Interviewer: The target is an antirestriction protein from Pseudoalteromonas, possibly one domain of it: MISSELALVLNEEVEDVTARYISKDHLDTLRHLVDKWMRRLASSWTQWEFYSFNGGFFIAPTTQEYFDISISGNFFSQRVCRQTTGVIVCLYALVELMYQTQSERLLDLYESIIEFSKRTTIADTVRYAID

The starting binder is a nanobody: QVQLQESGGGLVQAGGSLRLSCAASGTVFRAFHMGWYRQAPGKQREWVAGIGPFGSANYADFVKGRFTISRDNAKNTVFLQMNSLKPEDTAVYYCNRLLGRSPRPAGPWGKGTQVTVSS

In silico complex, binder last:
């Protein structure tokens, strides 16, 4: 686990936990967008599980412990753990959703995931993947 | 909808400088990769420079250190500082959102700003 701050969100808790940060309609769209970005960045399909941290959440793939992430136009080509994969894929999906909706709540969630990553060992990996 | 407005173009002698601005109307600007393109008469629009949300910049080869892209997230603005201008830099300049670090534009084009470099 990339941080002791993370808590696995049980399936029955997902709606209550995520409602603090994202509308149900936006969460439904985000679920679709992360599948799209997972295929683009990792050439994979997956199931997802939710993780909460202080100030936000993200979702992570469950089908493999490690994924090869390749980002066109970036110098980024790395094998990373499933939680790091989840952070990267969620950030790309959130950027697309923010473009579509102009939602300040989504920007707040996006930035909270960025700030969470800076408190972890994956800070540089995430920055190189999204910058 | 994100709207982009370019400004700062004009007429300048070769060797001169201009600073272009791209103002974004959306509130989520600071999460986006942004870029500059240009289009000369009769030519295809070409990518000039890009900048990530954390400030990482990249440039087309023809720039050769003459242009600098920057951003001010508090003002929702991207800049292109253009130095040592040459007549071949004459074009309409456009900004756009990018799909990551790829030179691929993601949104609709604005009207652009004309840069004319006299010899």
């Amino acid at each position: 686990m990339i941080s002791s701050e993370l808590a696995l969100v049980l399936n029955e808790e997902v709606e209550d936990v995520t409602a603090r940060y994202i509308s149900k309609d936006h969460l439904d769209t985000l679920r679709h967008l992360v599948d799209k970005w997972m295929r683009r960045l990792a050439s994979s399909w997956t199931q997802w599980e939710f993780y909460s941290f202080n100030g936000g959440f993200f979702i992570a793939p469950t089908t493999q412990e490690y994924f090869d992430i390749s980002i066109s136009g970036n110098f980024f080509s790395q094998r990373v753990c499933r939680q790091t994969t989840g952070v990267i894929v969620c950030l790309y999906a959130l950027v697309e959703l923010m473009y579509q909706t102009q939602s300040e709540r989504l920007l707040d969630l996006y930035e909270s995931i960025i700030e969470f990553s800076k408190r972890t060992t994956i800070a540089d990996t995430v920055r190189y993947a999204i910058d | 909808q994100v709207q982009l407005q370019e400004s700062g173009g004009g007429l300048v002698q070769a060797g001169g400088s201009l600073r272009l601005s791209c103002a974004a109307s959306g509130t989520v600007f600071r999460a986006f990769h942004m870029g500059w393109y240009r289009q000369a008469p009769g030519k295809q629009r070409e990518w000039v420079a890009g900048i990530g949300p954390f400030g990482s910049a990249n440039y087309a080869d023809f720039v050769k250190g003459r242009f600098t892209i920057s951003r001010d997230n508090a003002k929702n603005t991207v800049f292109l500082q253009m130095n040592s201008l040459k007549p071949e830099d004459t074009a309409v300049y456009y900004c756009n959102r990018l799909l990551g670090r790829s030179p691929r534009p993601a949104g609709p084009w604005g009207k652009g700003t004309q840069v004319t470099v006299s010899s």

How does it sit?

Designer: Structures and outcomes alike are computer predictions, not measurements. Numbering is sequential along each chain, not by antibody convention.

CDR1 lies across the target's helices: its Val28, Ala31 and Phe32 cover target Val95, Met98, Tyr99, Leu107 and Tyr110, and its Arg30 pairs with target Glu111. In CDR2, Phe54 rests against target Ile114, Arg127, Ile130 and the terminal Asp131. From CDR3, Arg97 touches target Tyr99, and Arg101 reaches target Asn74.

Interviewer: True or false: a variant with binder edits Pro53Glu and Gly107Tyr outperforms this first working design.

Designer: False, it is predicted to underperform. Glu53 in CDR2 hydrogen-bonds to target Tyr110, and Tyr107 in CDR3 settles against target Tyr99, but binder Ala31 loses target Met98. An acid near target Asp131 may outweigh the gains.

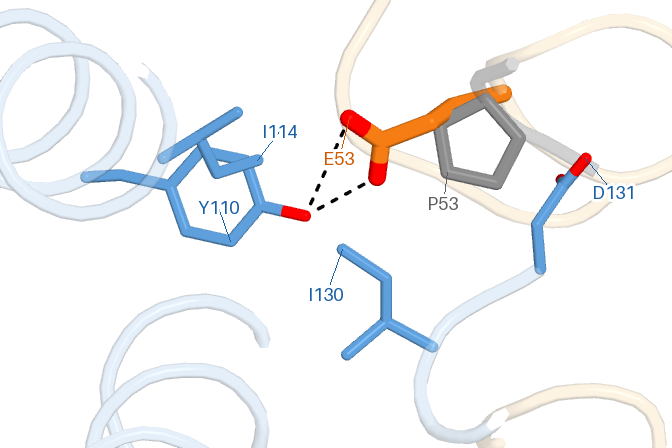
Pro53Glu near target Tyr110 and Asp131, with the old side chain gray, the new one orange and target residues blue. Throughout, dashed lines are the polar contacts of just the one model drawn; the description keeps to bonds found in a majority of the models.

Interviewer: I need something at least as good as the working design. Does Gly52Glu with Arg101Thr clear that bar?

Designer: No, it is predicted to fall far short, with no reliable placement. Gly52 in CDR2 grazes target Asp131, so glutamate could crowd and repel it. Threonine may also forfeit Arg101's reach to target Asn74 and Asp131.

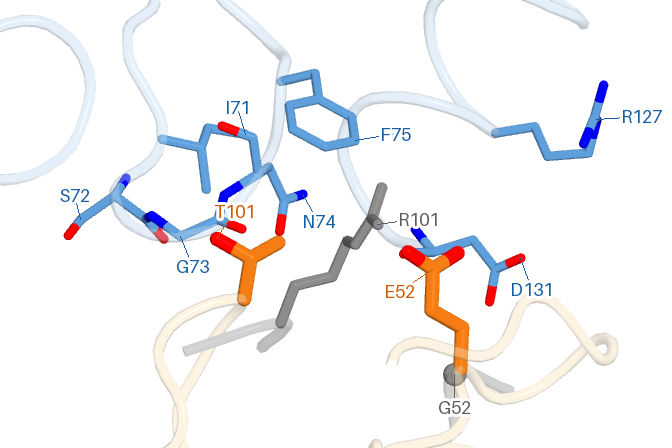
Arg101Thr and Gly52Glu laid onto the earlier pose, near target Asn74 and Asp131.

Interviewer: Should I prioritize Phe54Asp with Ser102Pro?

Designer: No, predicted binding falls sharply, and the pose is uncertain. Aspartate probably suits the greasy target Ile114 and Ile130 poorly. Ser102 only skims target Gly73, but proline could also distort CDR3.

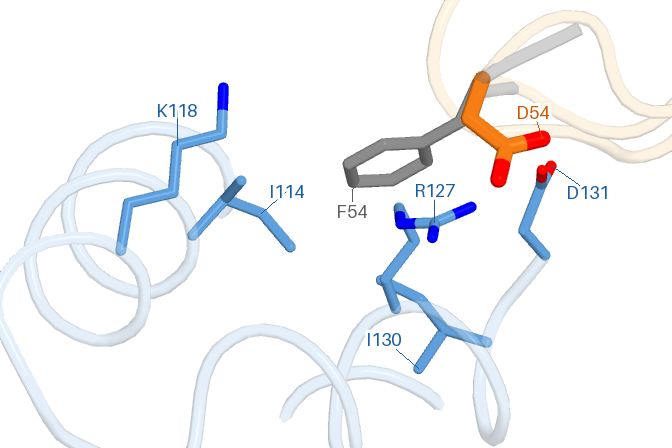
Phe54Asp laid onto the earlier pose, near target Ile114, Arg127 and Ile130.

Interviewer: Would I regret ordering Gly52Lys with Arg97Gln?

Designer: Probably; binding is modelled as much worse, without a dependable pose. Lysine's charge should suit target Asp131, so bulk at 52 may be the trouble, though replacing Arg97 against target Tyr99 could also matter.

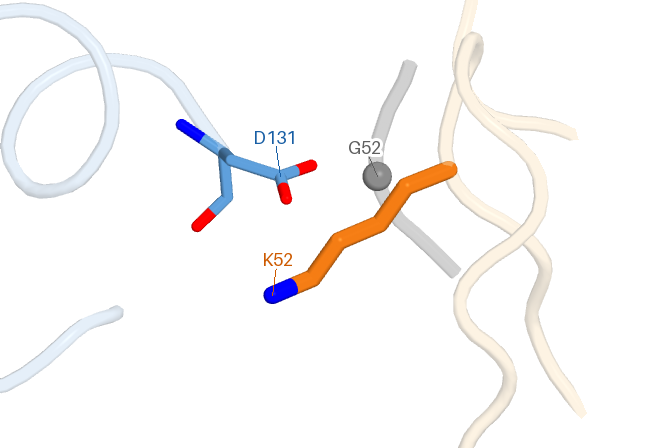
Gly52Lys beside target Asp131.

Interviewer: I'm thinking about Gly26Ala with Phe54Arg. Worth it?

Designer: Probably not; binding is predicted to fall. Position 26 in CDR1 brushes target Gln102 either way. Arg54 keeps target Asp131 but gives up both isoleucines and brings positive charge near target Arg127, the likelier cause.

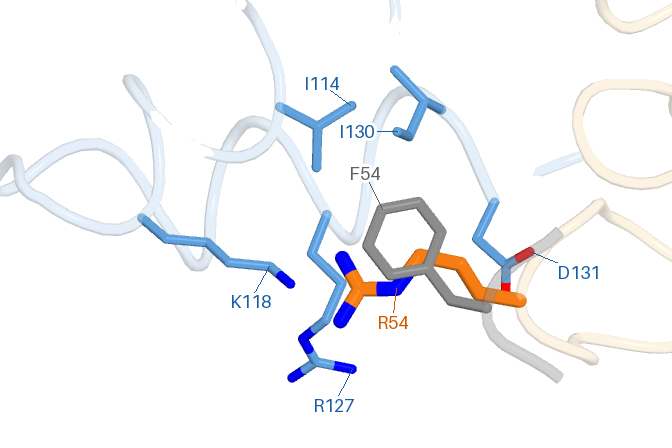
Phe54Arg near target Ile114, Arg127 and Asp131.

Interviewer: Would Pro103Phe with Ala106Asp tighten or loosen the grip?

Designer: Tighten it, in the prediction, so this becomes the working design. In CDR3, Pro103 has no lasting contact, whereas phenylalanine lies against target Trp37 and Arg40. Position 106 still only grazes target Tyr99. Binder Leu99 also gains target Trp37 and Glu96, so the benefit may come from the loop resettling.

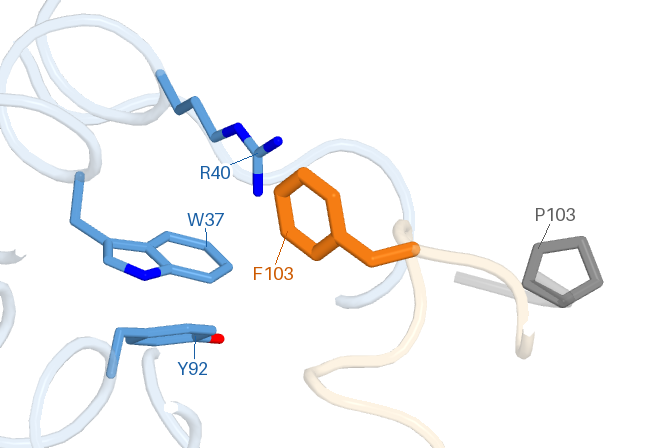
Pro103Phe near target Trp37 and Arg40, with the old binder laid onto the new pose.

Interviewer: True or false: adding Pro53Leu and Leu99Gly outperforms that design.

Designer: False, it is expected to do far worse, and no convincing pose emerges. Glycine removes a side chain touching target Trp37, Val95, Glu96 and Tyr99. Replacing Pro53, against target Asp131, may also unsettle CDR2.

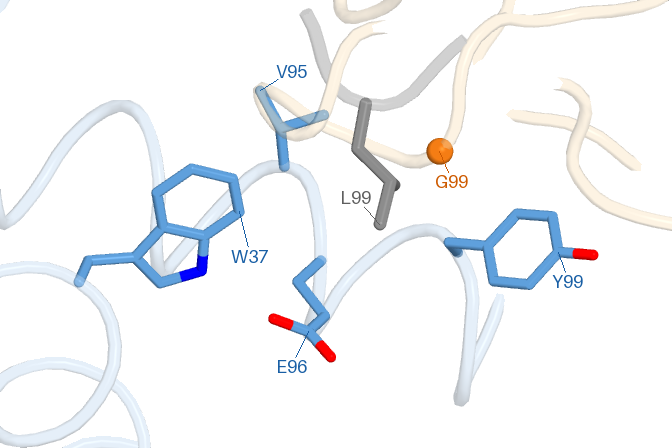
Leu99Gly laid onto the earlier pose, near target Trp37, Val95, Glu96 and Tyr99.

Interviewer: Does Leu98Ile with Phe103Asp at least equal the working design?

Designer: Yes, it is predicted to roughly match it, and the working design stays. Position 98 in CDR3 has no stable contact either way. Asp103 gives up target Trp37 and Arg40, suggesting that the ring's contacts are dispensable.

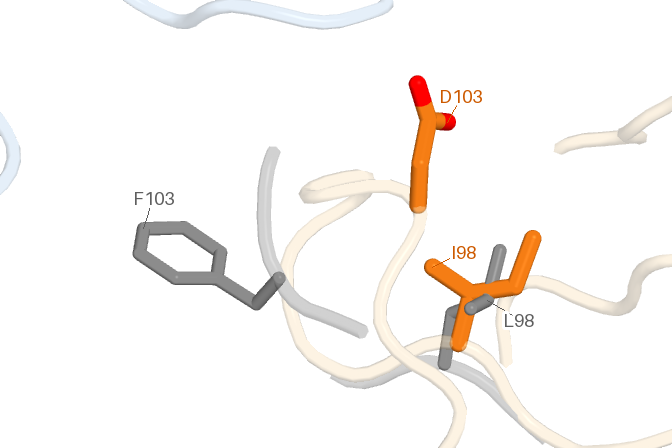
Phe103Asp and Leu98Ile, with the old binder laid onto the new pose and no target residue close enough to draw.

Interviewer: Should Thr27Ser with Phe54Asp be a priority?

Designer: No, computed binding drops steeply, with no trustworthy pose. Serine could in principle keep Thr27's hydrogen bond from CDR1 to target Glu104. Asp54 appears in a second collapse, which points toward its lost hydrophobic packing without isolating it.

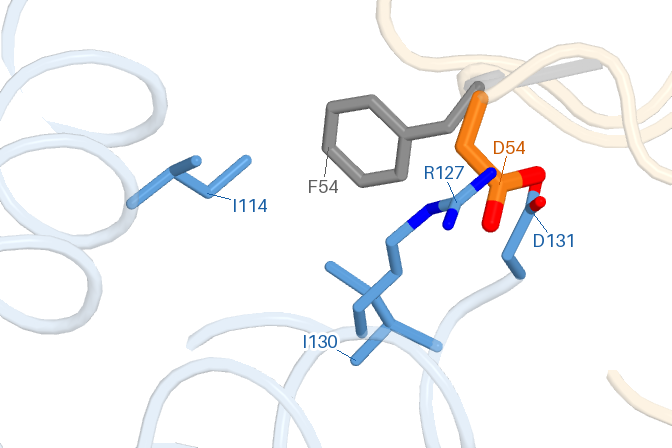
Phe54Asp laid onto the earlier pose, near target Ile114, Ile130 and Asp131.

Interviewer: Is Phe54Leu with Gly100Phe an order I'd regret?

Designer: No, predicted binding improves, and both edits carry forward. Leucine keeps phenylalanine's target partners, so aromaticity seems unnecessary at 54. In CDR3, Gly100 barely reaches target Tyr92, whereas phenylalanine covers target Trp37, Tyr92 and Val95. Burying that hydrophobic patch plausibly helps, although binder Leu99 loses target Trp37 and Glu96.

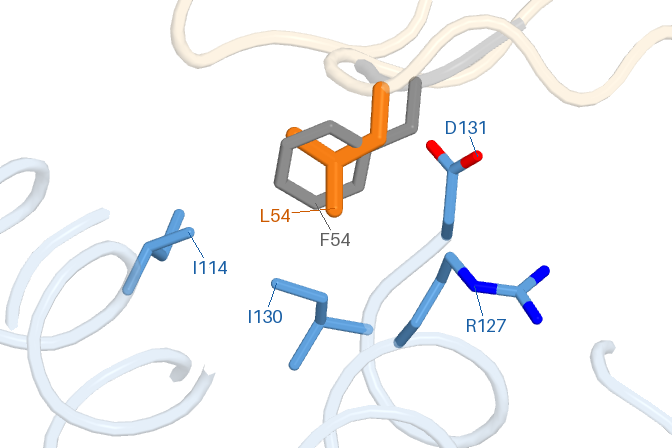
Phe54Leu among target Ile114, Arg127, Ile130 and Asp131.

Interviewer: Is Leu54Tyr with Gly55Thr worth it?

Designer: Probably not; weaker binding is predicted. Tyr54 loses target Ile114, and Thr55 lacks glycine's backbone hydrogen bond to target Asp131. Phenylalanine fits at 54, so the added hydroxyl, or a side chain at 55, may disturb this turn.

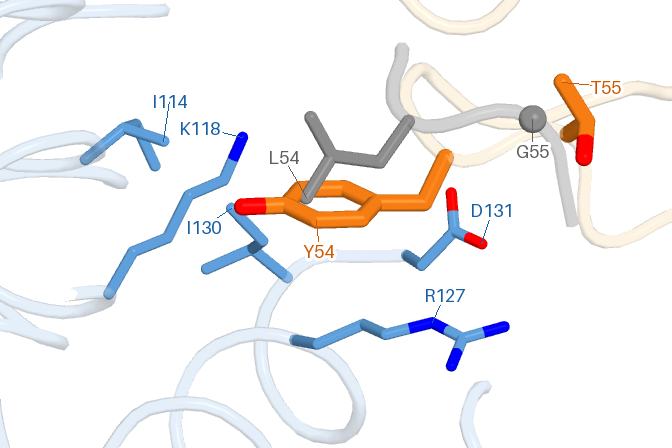
Leu54Tyr and Gly55Thr near target Ile114 and Asp131.

Interviewer: Gly26Thr with Gly52Tyr: tighter or looser?

Designer: Much looser, as modelled. Thr26 now skims target Gln102 and Glu104. Tyr52 presses on target Asp131, which glycine only grazes, while binder Phe32 loses target Val95. Acidic, basic and aromatic replacements at 52 all appear in far weaker variants, suggesting little room there.

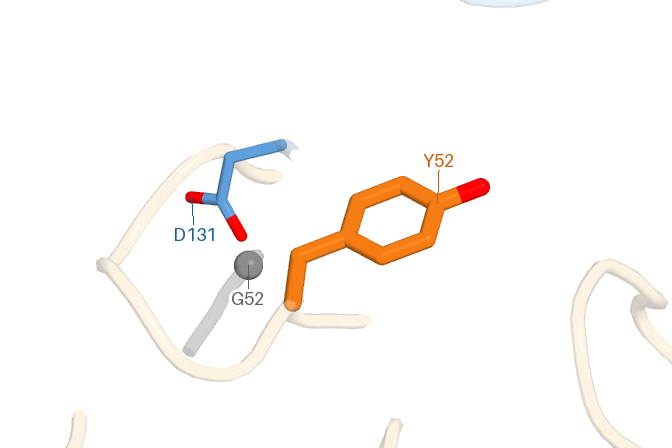
Gly52Tyr beside target Asp131.

Interviewer: True or false: Phe32Gln with Ser56Tyr beats the working design.

Designer: False, it is predicted to trail it. Polar Gln32 largely abandons phenylalanine's packing against target Val95 and Tyr99. In CDR2, Tyr56 keeps the backbone hydrogen bond to target Asp131 but loses serine's side-chain one. Either loss could explain it.

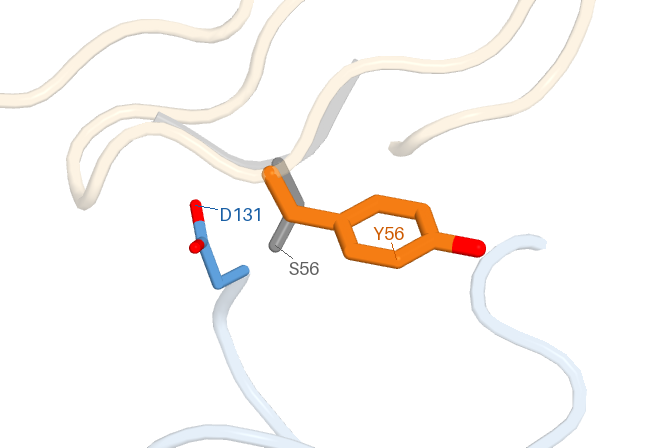
Ser56Tyr beside target Asp131.

Interviewer: Does Leu99Arg with Asp106Ala meet the working design's standard?

Designer: No, it is predicted to miss by a wide margin. Leu99 rests on target Tyr99, but arginine finds no steady partner. Ala106 trades aspartate's packing and hydrogen bond with that tyrosine for a backbone bond. As with the glycine variant, losing the hydrophobic leucine is a plausible cause.

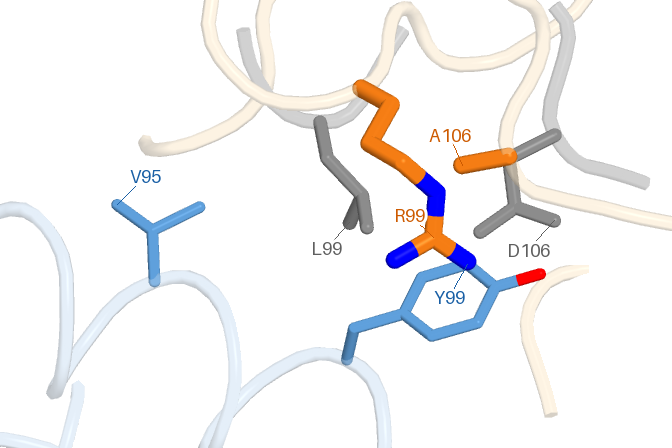
Leu99Arg and Asp106Ala near target Val95 and Tyr99.

Interviewer: Should I put Gly26Ser with Phe100Leu first?

Designer: There is no particular reason to; predicted binding is about unchanged, and the working design stands. Ser26 adds a hydrogen bond to target Gln102, while Leu100 keeps target Tyr92 but loses Trp37 and Val95. The effects may cancel, or both be small.

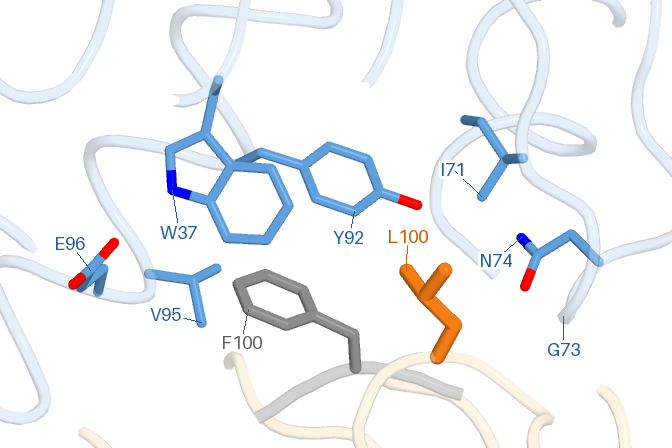
Phe100Leu near target Trp37, Tyr92 and Val95.

Interviewer: Would I regret Thr27Tyr with Pro53Arg?

Designer: Probably; expected binding gets much worse. Tyr27 loses threonine's contacts with target Glu104 and the Gln102 backbone. Arg53 reaches target Val95 and hydrogen-bonds to Tyr110 and Ile130, which proline only brushes, but binder Gly55 and Ser56 lose contacts with target Asp131. The new bonds may come at the expense of CDR2's fit.

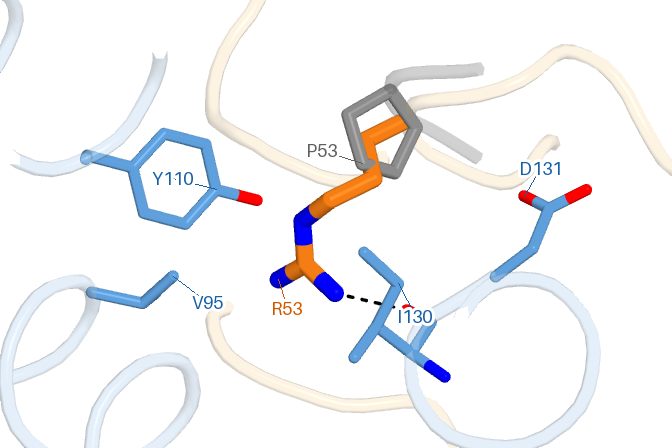
Pro53Arg near target Val95, Tyr110, Ile130 and Asp131.

Interviewer: What about Arg30Lys with Phe100Met? Worth it?

Designer: Probably, yes. A gain is predicted, making this the working design. Lys30 preserves the salt bridge to target Glu111 and the packing on Leu107. Met100 keeps target Trp37 and Tyr92 and releases Val95, while binder Leu99 picks up target Val95 and Glu96. Flexible methionine may let its neighbour settle, though neither edit is tested alone.

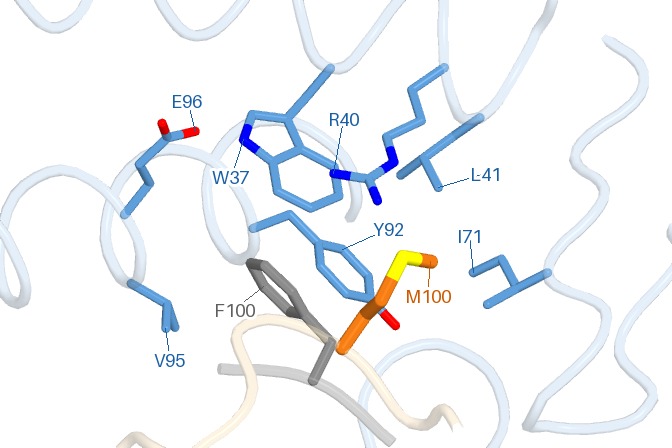
Phe100Met near target Trp37, Tyr92 and Val95.

Interviewer: Would Gly26Ser with Leu54Asn tighten or loosen the hold?

Designer: Loosen it greatly, by prediction. Ser26 again bonds to target Gln102, as in the tied variant, so suspicion falls on Asn54. Though similar to leucine in size, it is polar, scarcely meets target Ile130 and Asp131, and loses Arg127.

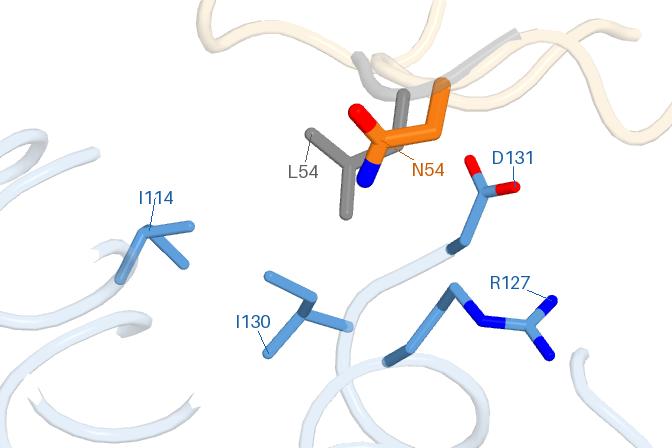
Leu54Asn near target Arg127, Ile130 and Asp131.

Interviewer: Which design comes out best overall?

Designer: The one carrying Arg30Lys, Phe54Leu, Gly100Met, Pro103Phe and Ala106Asp. It is predicted to bind far better than the start, with a confidently modelled interface: QVQLQESGGGLVQAGGSLRLSCAASGTVFKAFHMGWYRQAPGKQREWVAGIGPLGSANYADFVKGRFTISRDNAKNTVFLQMNSLKPEDTAVYYCNRLLMRSFRPDGPWGKGTQVTVSS

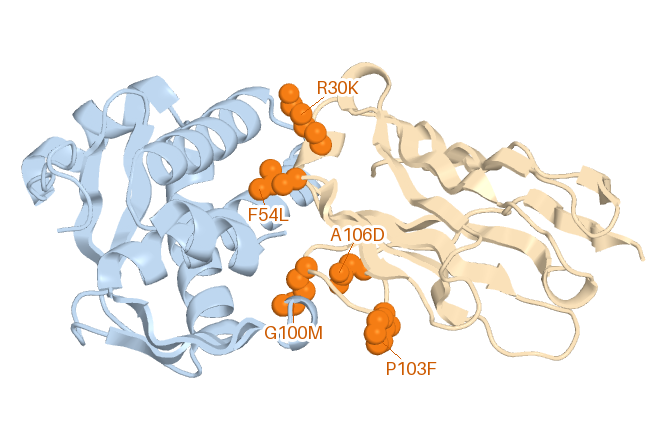
The final complex, with the target pale blue, the binder pale orange and side chains that differ from the start as orange spheres.

Interviewer: What does this target want from a binder?

Designer: Edits come in pairs, so single-position preferences are inferences. The predictions favor hydrophobic side chains at the binder's main contacts: leucine or phenylalanine at 54 against target Ile130 and Arg127, Phe32 and Leu99 around target Val95 and Tyr99, and methionine, or another sizeable nonpolar residue, at 100 by target Trp37 and Tyr92.

Around these, they favor a positive charge at binder position 30 for target Glu111, a small hydrogen-bonding residue like Thr27 for target Glu104, and a compact CDR2, with Gly52, Pro53, Gly55 and Ser56, around target Asp131. Binder positions 26 and 103 seem more forgiving. The predictions disfavor bulk at 52, replacing Pro53, and polar or charged residues at 32, 54 and 99.